User: The target is a DUF3060 domain-containing protein from Pseudomonadaceae.

Target sequence: MPKFPLAGALLALTLAPLAQAEPVSIDGVGLTRDVPCQGQDVAITGSANHIRLTGTCGAVTVYGSEHQVSLEQGGALSVSGIQNQVTAGRVERLEVDTAKNRVQAALEGRAPNHAQLAVSGADHNLELVFKGPAVVNLSGADNQLRWSGSEPLMTVQGVDNRIERQP

Starting minibinder: QSFVDLLKSNGGNLAIYGRIAQDIPALIQNLKGVLEDMKRHHHHHHDDDDEDEEQERRMEAMIAEIEEEIEEYEDIYEKVLAQ

Predicted starting complex, target first:
Amino acid sequence: MPKFPLAGALLALTLAPLAQAEPVSIDGVGLTRDVPCQGQDVAITGSANHIRLTGTCGAVTVYGSEHQVSLEQGGALSVSGIQNQVTAGRVERLEVDTAKNRVQAALEGRAPNHAQLAVSGADHNLELVFKGPAVVNLSGADNQLRWSGSEPLMTVQGVDNRIERQP
Amino acid sequence: QSFVDLLKSNGGNLAIYGRIAQDIPALIQNLKGVLEDMKRHHHHHHDDDDEDEEQERRMEAMIAEIEEEIEEYEDIYEKVLAQ
Repeated sequence: MPKFPLAGALLALTLAPLAQAEPVSIDGVGLTRDVPCQGQDVAITGSANHIRLTGTCGAVTVYGSEHQVSLEQGGALSVSGIQNQVTAGRVERLEVDTAKNRVQAALEGRAPNHAQLAVSGADHNLELVFKGPAVVNLSGADNQLRWSGSEPLMTVQGVDNRIERQP
Repeated sequence: QSFVDLLKSNGGNLAIYGRIAQDIPALIQNLKGVLEDMKRHHHHHHDDDDEDEEQERRMEAMIAEIEEEIEEYEDIYEKVLAQ
């Protein structure tokens, strides 16, 4: 009986790796980076990095001090630490903690989920556009939220937080 | 220091203390975490000696600013607890 490898056609289908978005980690001090996203998560750590994220990212984490970050679109955006400045074209969720962070973003959920904003800590400055239903939980002290667009369901706790609707 | 100034100008309002007491320790811990990460990154550049020294001075200045913020928040928290 002739030996015919039947695996030739089957091996081509079973061995192909699935394309997956690899996470991006940017860790340093005073770096300048442009990152084209195609769904990958991005973690930025260290200090004073200048990061431009284009395309559509997954989860983006900004952690440290004095980072300047821009992104076009993403899933969750987390800004932790002090004196970070972040601008986002559109994200589904935003978390901001610690102190003195400045964030400008549009928030738009992915149906049936509402957009989410969670703020804690002190002296944050947020300028947000809500593009659809959203839930806001803001706590802490001396935080400023200027917002426009759809009115969110808002819970505010703490002291001297300022919430202003923009035209 | 808007938050520190607010607490000083309110003269220790007891209603404010009740709401702030839970947030201050978390804020301090977050700042200490950032500080520890900065200290771990303190010597990553070896490309140019002059650039490495200038970057080191900037890192030291940023570290000093965060240490000062931590001290201010810790001082406020001790006053809150003393009420």

All structures and binding changes here are computed predictions, not measurements.

Rate the binder swaps L31→G, M62→K and I66→V together as positive, negative or null for affinity.

Expert: Strongly negative, the prediction says. In the starting design, our baseline, binder L31 rests against target I82 and T98, M62 against target E66, and I66 against target I82. The candidate has no reliable pose, but glycine plausibly strips away hydrophobic contact and loosens helix 2.

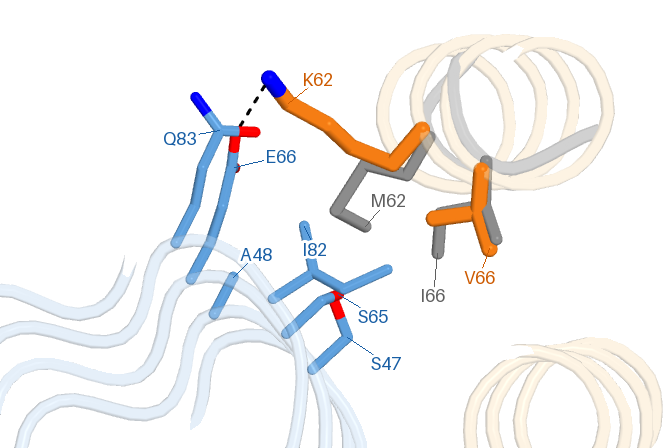
M62→K and I66→V near target E66 and I82, with old side chains gray, new ones orange and target residues blue. The close-ups each come from a single predicted structure, whose polar contacts are dashed; only those that persist from model to model count as bonds in the text.

User: Any binding benefit from D23→N with M59→L?

Expert: None; the pair is a predicted liability. Binder D23 in helix 2 only grazes target G140, while M59 in helix 3 leans on target V29. Branched leucine may fit less well than flexible methionine, but the new pose is too uncertain to blame either swap.

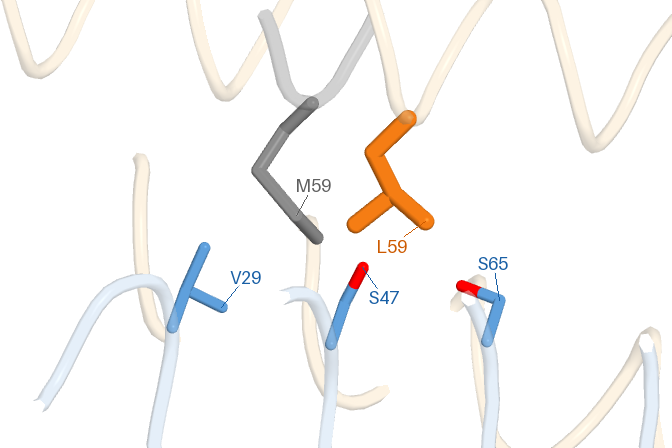
M59→L near target V29, S47 and S65.

User: Tell me whether L27→Q, D37→N and E65→Q affect binding.

Expert: They seem to: predicted binding weakens sharply. In the baseline, binder L27 meets target T98, D37 lies against target Y63, and E65 brushes target Q83. No dependable pose emerges; making the hydrophobic position 27 polar is one possible cause.

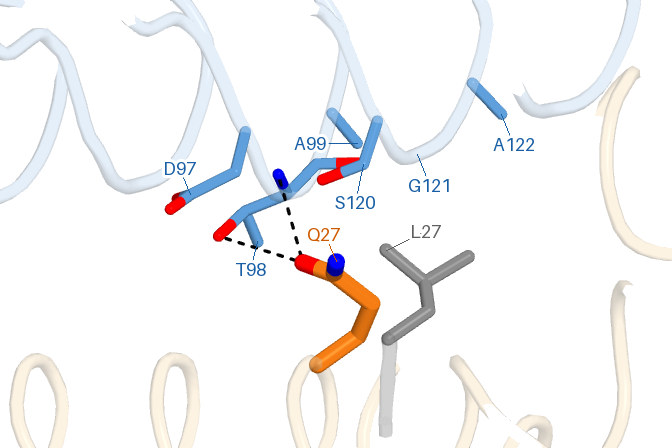
L27→Q near target T98, G121 and A122.

User: Is M59→E with E69→K an improvement or a regression over the baseline?

Expert: A large predicted regression. On binder helix 3, M59 covers target V29 and E69 forms a salt bridge with target K100. The new contacts are uncertain, but a charge beside valine and a lysine facing lysine could both hurt.

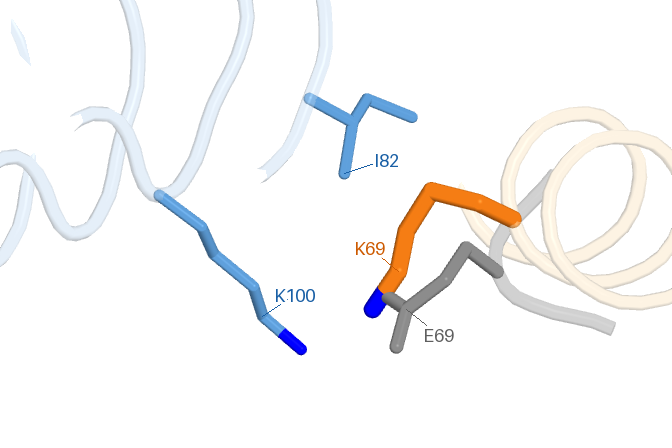
E69→K near target I82 and K100.

User: Are L31→F and V34→L tolerated without loss of affinity?

Expert: Yes, with predicted affinity about unchanged. Binder residue 31 keeps target T98 and trades I82 for A99. Binder L34 now reaches target G81 and I82, retaining the backbone hydrogen bond to Y63. The larger side chains seem simply to redistribute the packing, and neither is kept.

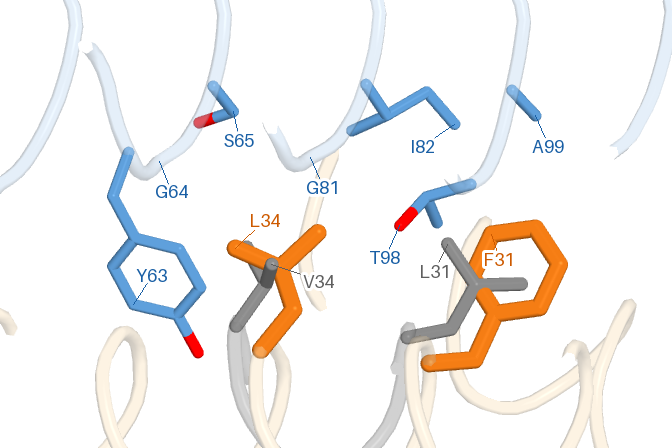
V34→L and L31→F near target Y63, I82 and T98.

User: Is the interaction likely to be reinforced by G33→A and H41→R?

Expert: Yes, it is predicted to be, and this becomes the baseline. In binder helix 2, R41 makes a salt bridge with target D27 where histidine made a hydrogen bond, while residue 33 loses its backbone hydrogen bond to target Y63. The charge pair may help, as may alanine's preference for helices; their effects aren't separated.

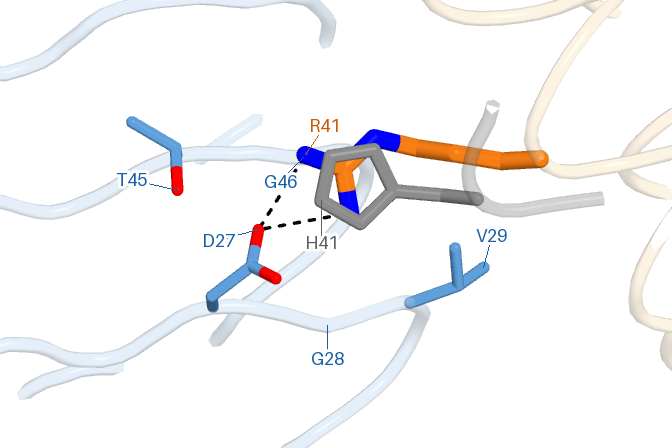
H41→R near target D27, V29 and G46.

User: Rate F3→I with N30→Y as positive, negative or null.

Expert: Very negative, by prediction. Binder F3 in helix 1 sits against target Q157 and G158, and N30 in helix 2 against target T98. The candidate cannot be placed reliably, but tyrosine may be too bulky for the space asparagine fills.

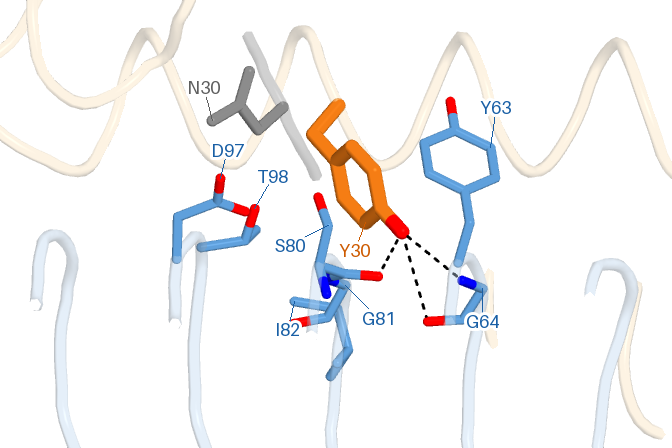
N30→Y near target Y63, I82 and T98.

User: Any benefit from F3→I, L27→M and M62→A?

Expert: No predicted benefit, no harm, so the baseline stays. Binder I3 settles on target A141 and V159, and M27 keeps leucine's contacts with target T98, G121 and A122. Binder A62 gives up target S47 and A48 and hardly reaches E66. Tolerance of F3→I here points to N30→Y as the previous candidate's likelier problem.

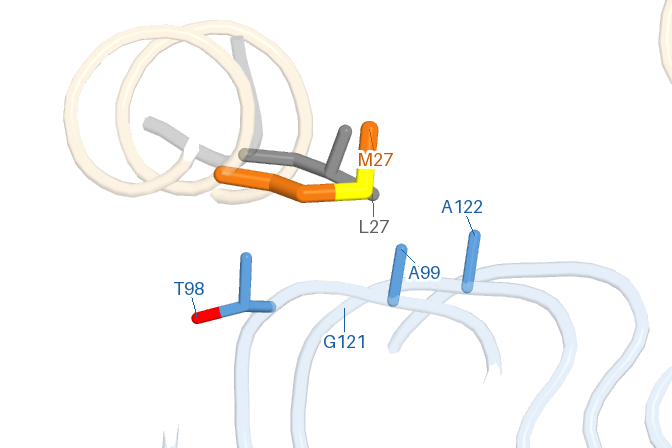
L27→M near target T98, G121 and A122.

User: Tell me whether F3→Y with I66→V affects binding.

Expert: It seems to: modelled binding improves, and both swaps carry forward. Binder residue 3 moves from target Q157 and G158 to A141 and V159, while the shorter V66 only skims target I82. Elsewhere, binder E72 gains a salt bridge with target K100. The binder may be seating better, though neither swap can take sole credit.

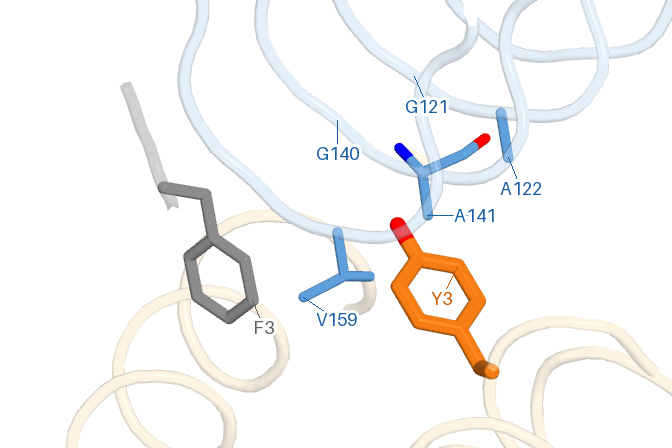
F3→Y near target A141 and V159, with the old binder laid onto the new pose.

User: Is Q1→N with L27→I an improvement or a regression?

Expert: Neither; it is predicted on par and isn't adopted. The binder's first residue has no lasting target contact either way. Binder I27 loses target T98 but holds G121 and A122, which apparently suffices.

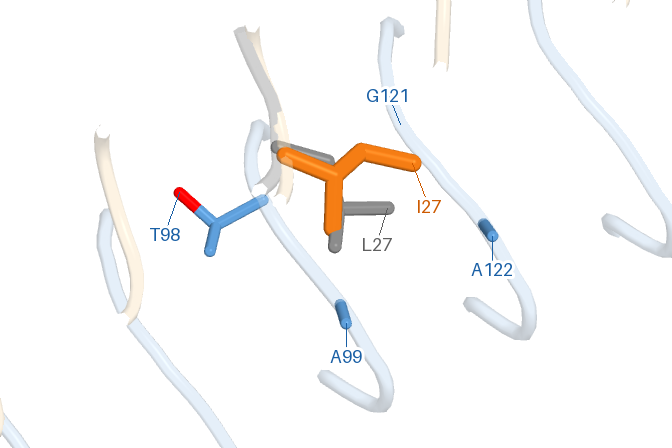
L27→I near target T98, G121 and A122.

User: Are Y3→F, M62→K and Y73→A tolerated without loss of affinity?

Expert: No, predicted affinity drops steeply. Binder Y73 in helix 3 lies against target A99 and A122 and hydrogen-bonds to D123, which alanine is unlikely to replace. Binder M62 touches target S47, A48 and E66, and Y3 touches target A141 and V159. With no trustworthy pose the cause is open, though both candidates containing M62→K fare badly despite the nearby acid.

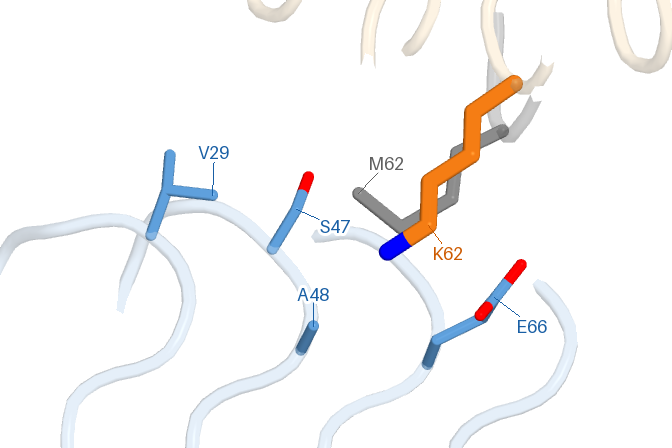
M62→K near target S47, A48 and E66, with the variant laid onto the earlier pose.

User: Are L6→F, A21→L and L27→I likely to reinforce the interaction?

Expert: No, it is expected to stay as is, and so does the baseline. Binder residue 6 touches target V159 before and after, residue 21 stays clear of the target, and I27 again keeps target G121 and A122. The added bulk seems to find no new partner.

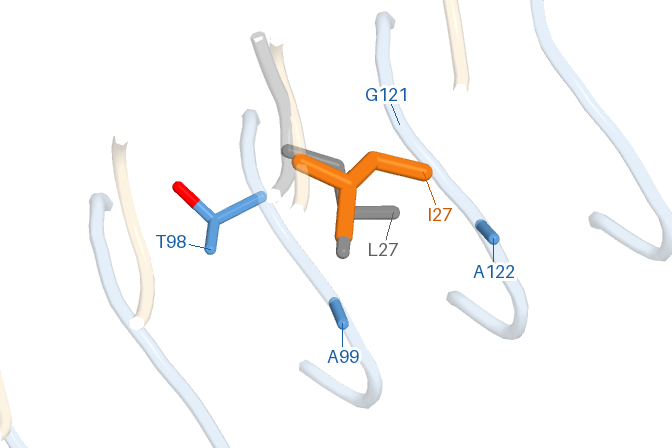
L27→I beside target T98, A99, G121 and A122.

User: Rate Y3→F with Y73→Q for affinity.

Expert: Negative, according to the prediction. Binder F3 keeps target A141 and V159, but Q73 loses tyrosine's contacts with target A99, A122 and D123. The bridge from binder E72 to target K100 also goes. Losing the ring at 73 looks the likelier cause.

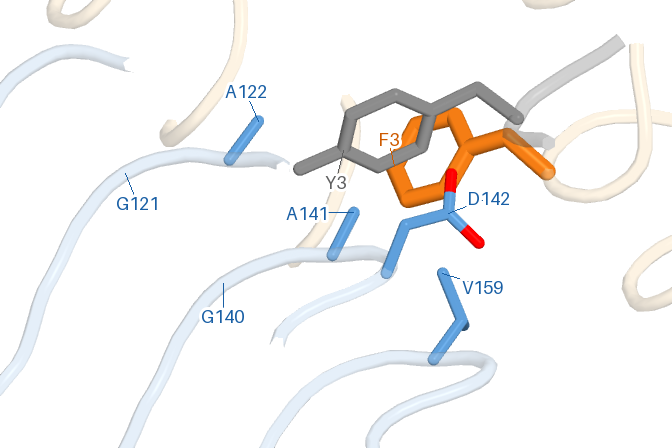
Y3→F near target A141 and V159.

User: Any binding benefit from R19→N, E72→K and Y73→W?

Expert: Yes, a predicted benefit, and all three join the baseline. Binder W73 covers target A122 and A141, giving up A99 and the hydrogen bond to D123. Binder residue 72 switches its salt bridge from target K100 to D123, though it now sits near K100's like charge. In helix 2, binder N19 loses arginine's hydrogen bond to target Q157. The larger ring and new bridge may outweigh these costs.

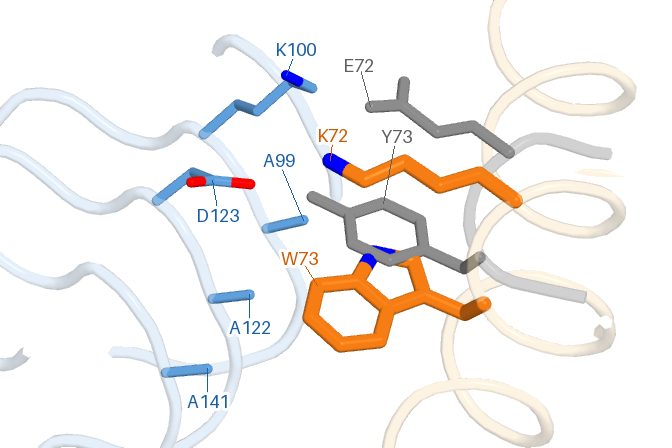
Y73→W and E72→K near target K100, A122, D123 and A141.

User: Tell me whether L6→F with L81→E affects binding.

Expert: It doesn't appear to in the prediction, so neither is kept. Binder F6 slips off target V159, and residue 81, late in helix 3, has no steady partner before or after. That V159 contact may be dispensable.

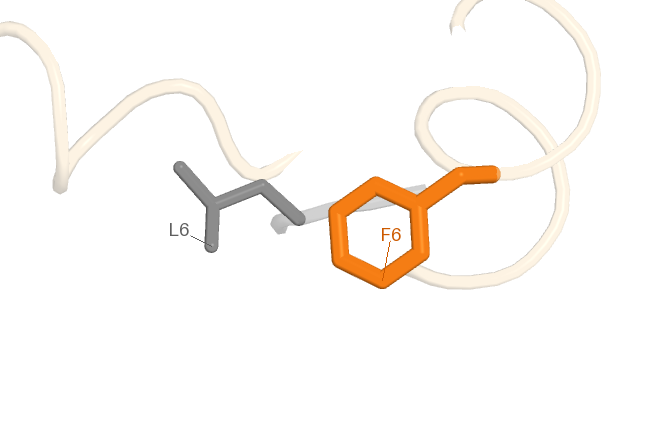
L6→F, with the old binder laid onto the new pose and no target residue close enough to draw.

User: Is E65→L with E69→R an improvement or a regression?

Expert: A severe predicted regression. Binder E65 scarcely meets target Q83, whereas E69 rests on target I82 and pairs with K100. No reliable pose results, but arginine could repel K100, consistent with the earlier candidate containing E69→K.

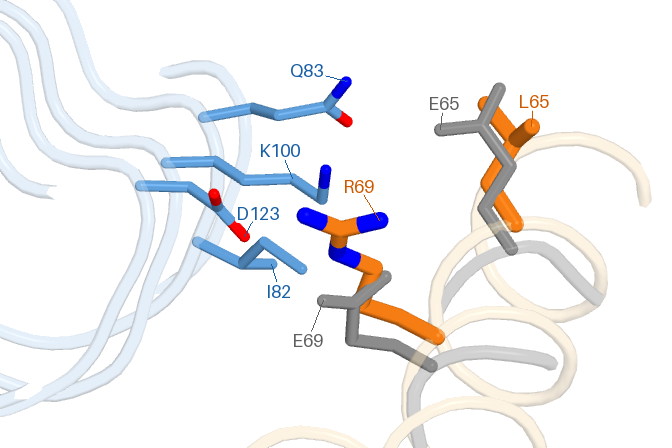
E69→R and E65→L near target Q83, K100 and D123, with the variant laid onto the earlier pose.

User: Which design comes out best, and what does this target want?

Expert: The best carries F3→Y, R19→N, G33→A, H41→R, I66→V, E72→K and Y73→W, and is predicted to bind far better than the start.

Final sequence: QSYVDLLKSNGGNLAIYGNIAQDIPALIQNLKAVLEDMKRRHHHHHDDDDEDEEQERRMEAMIAEVEEEIEKWEDIYEKVLAQ

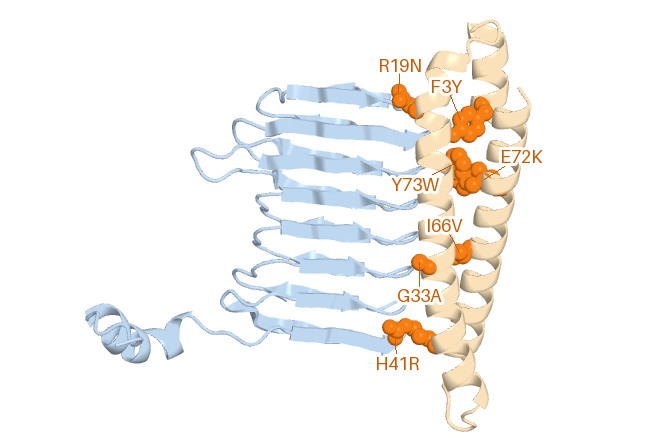
The final complex, with the target pale blue, the binder pale orange and changed side chains as orange spheres.

The predictions favor hydrophobic contact along binder helices 2 and 3: L27 and L31 on target T98, V34 on target Y63, M59 on target V29, V66 on target I82, and an aromatic ring at 73 over target A122. Position 27 also accepts methionine or isoleucine. Around this, they favor complementary charges: binder R41 with target D27, R58 with target E66, E69 with target K100, and K72 with target D123.

Because swaps come in groups, individual cautions are inferences. The predictions favor avoiding a positive charge at binder position 62 or 69, a bulky ring at 30, glycine at 31, polar replacements at 27 or 59, and loss of the ring at 73.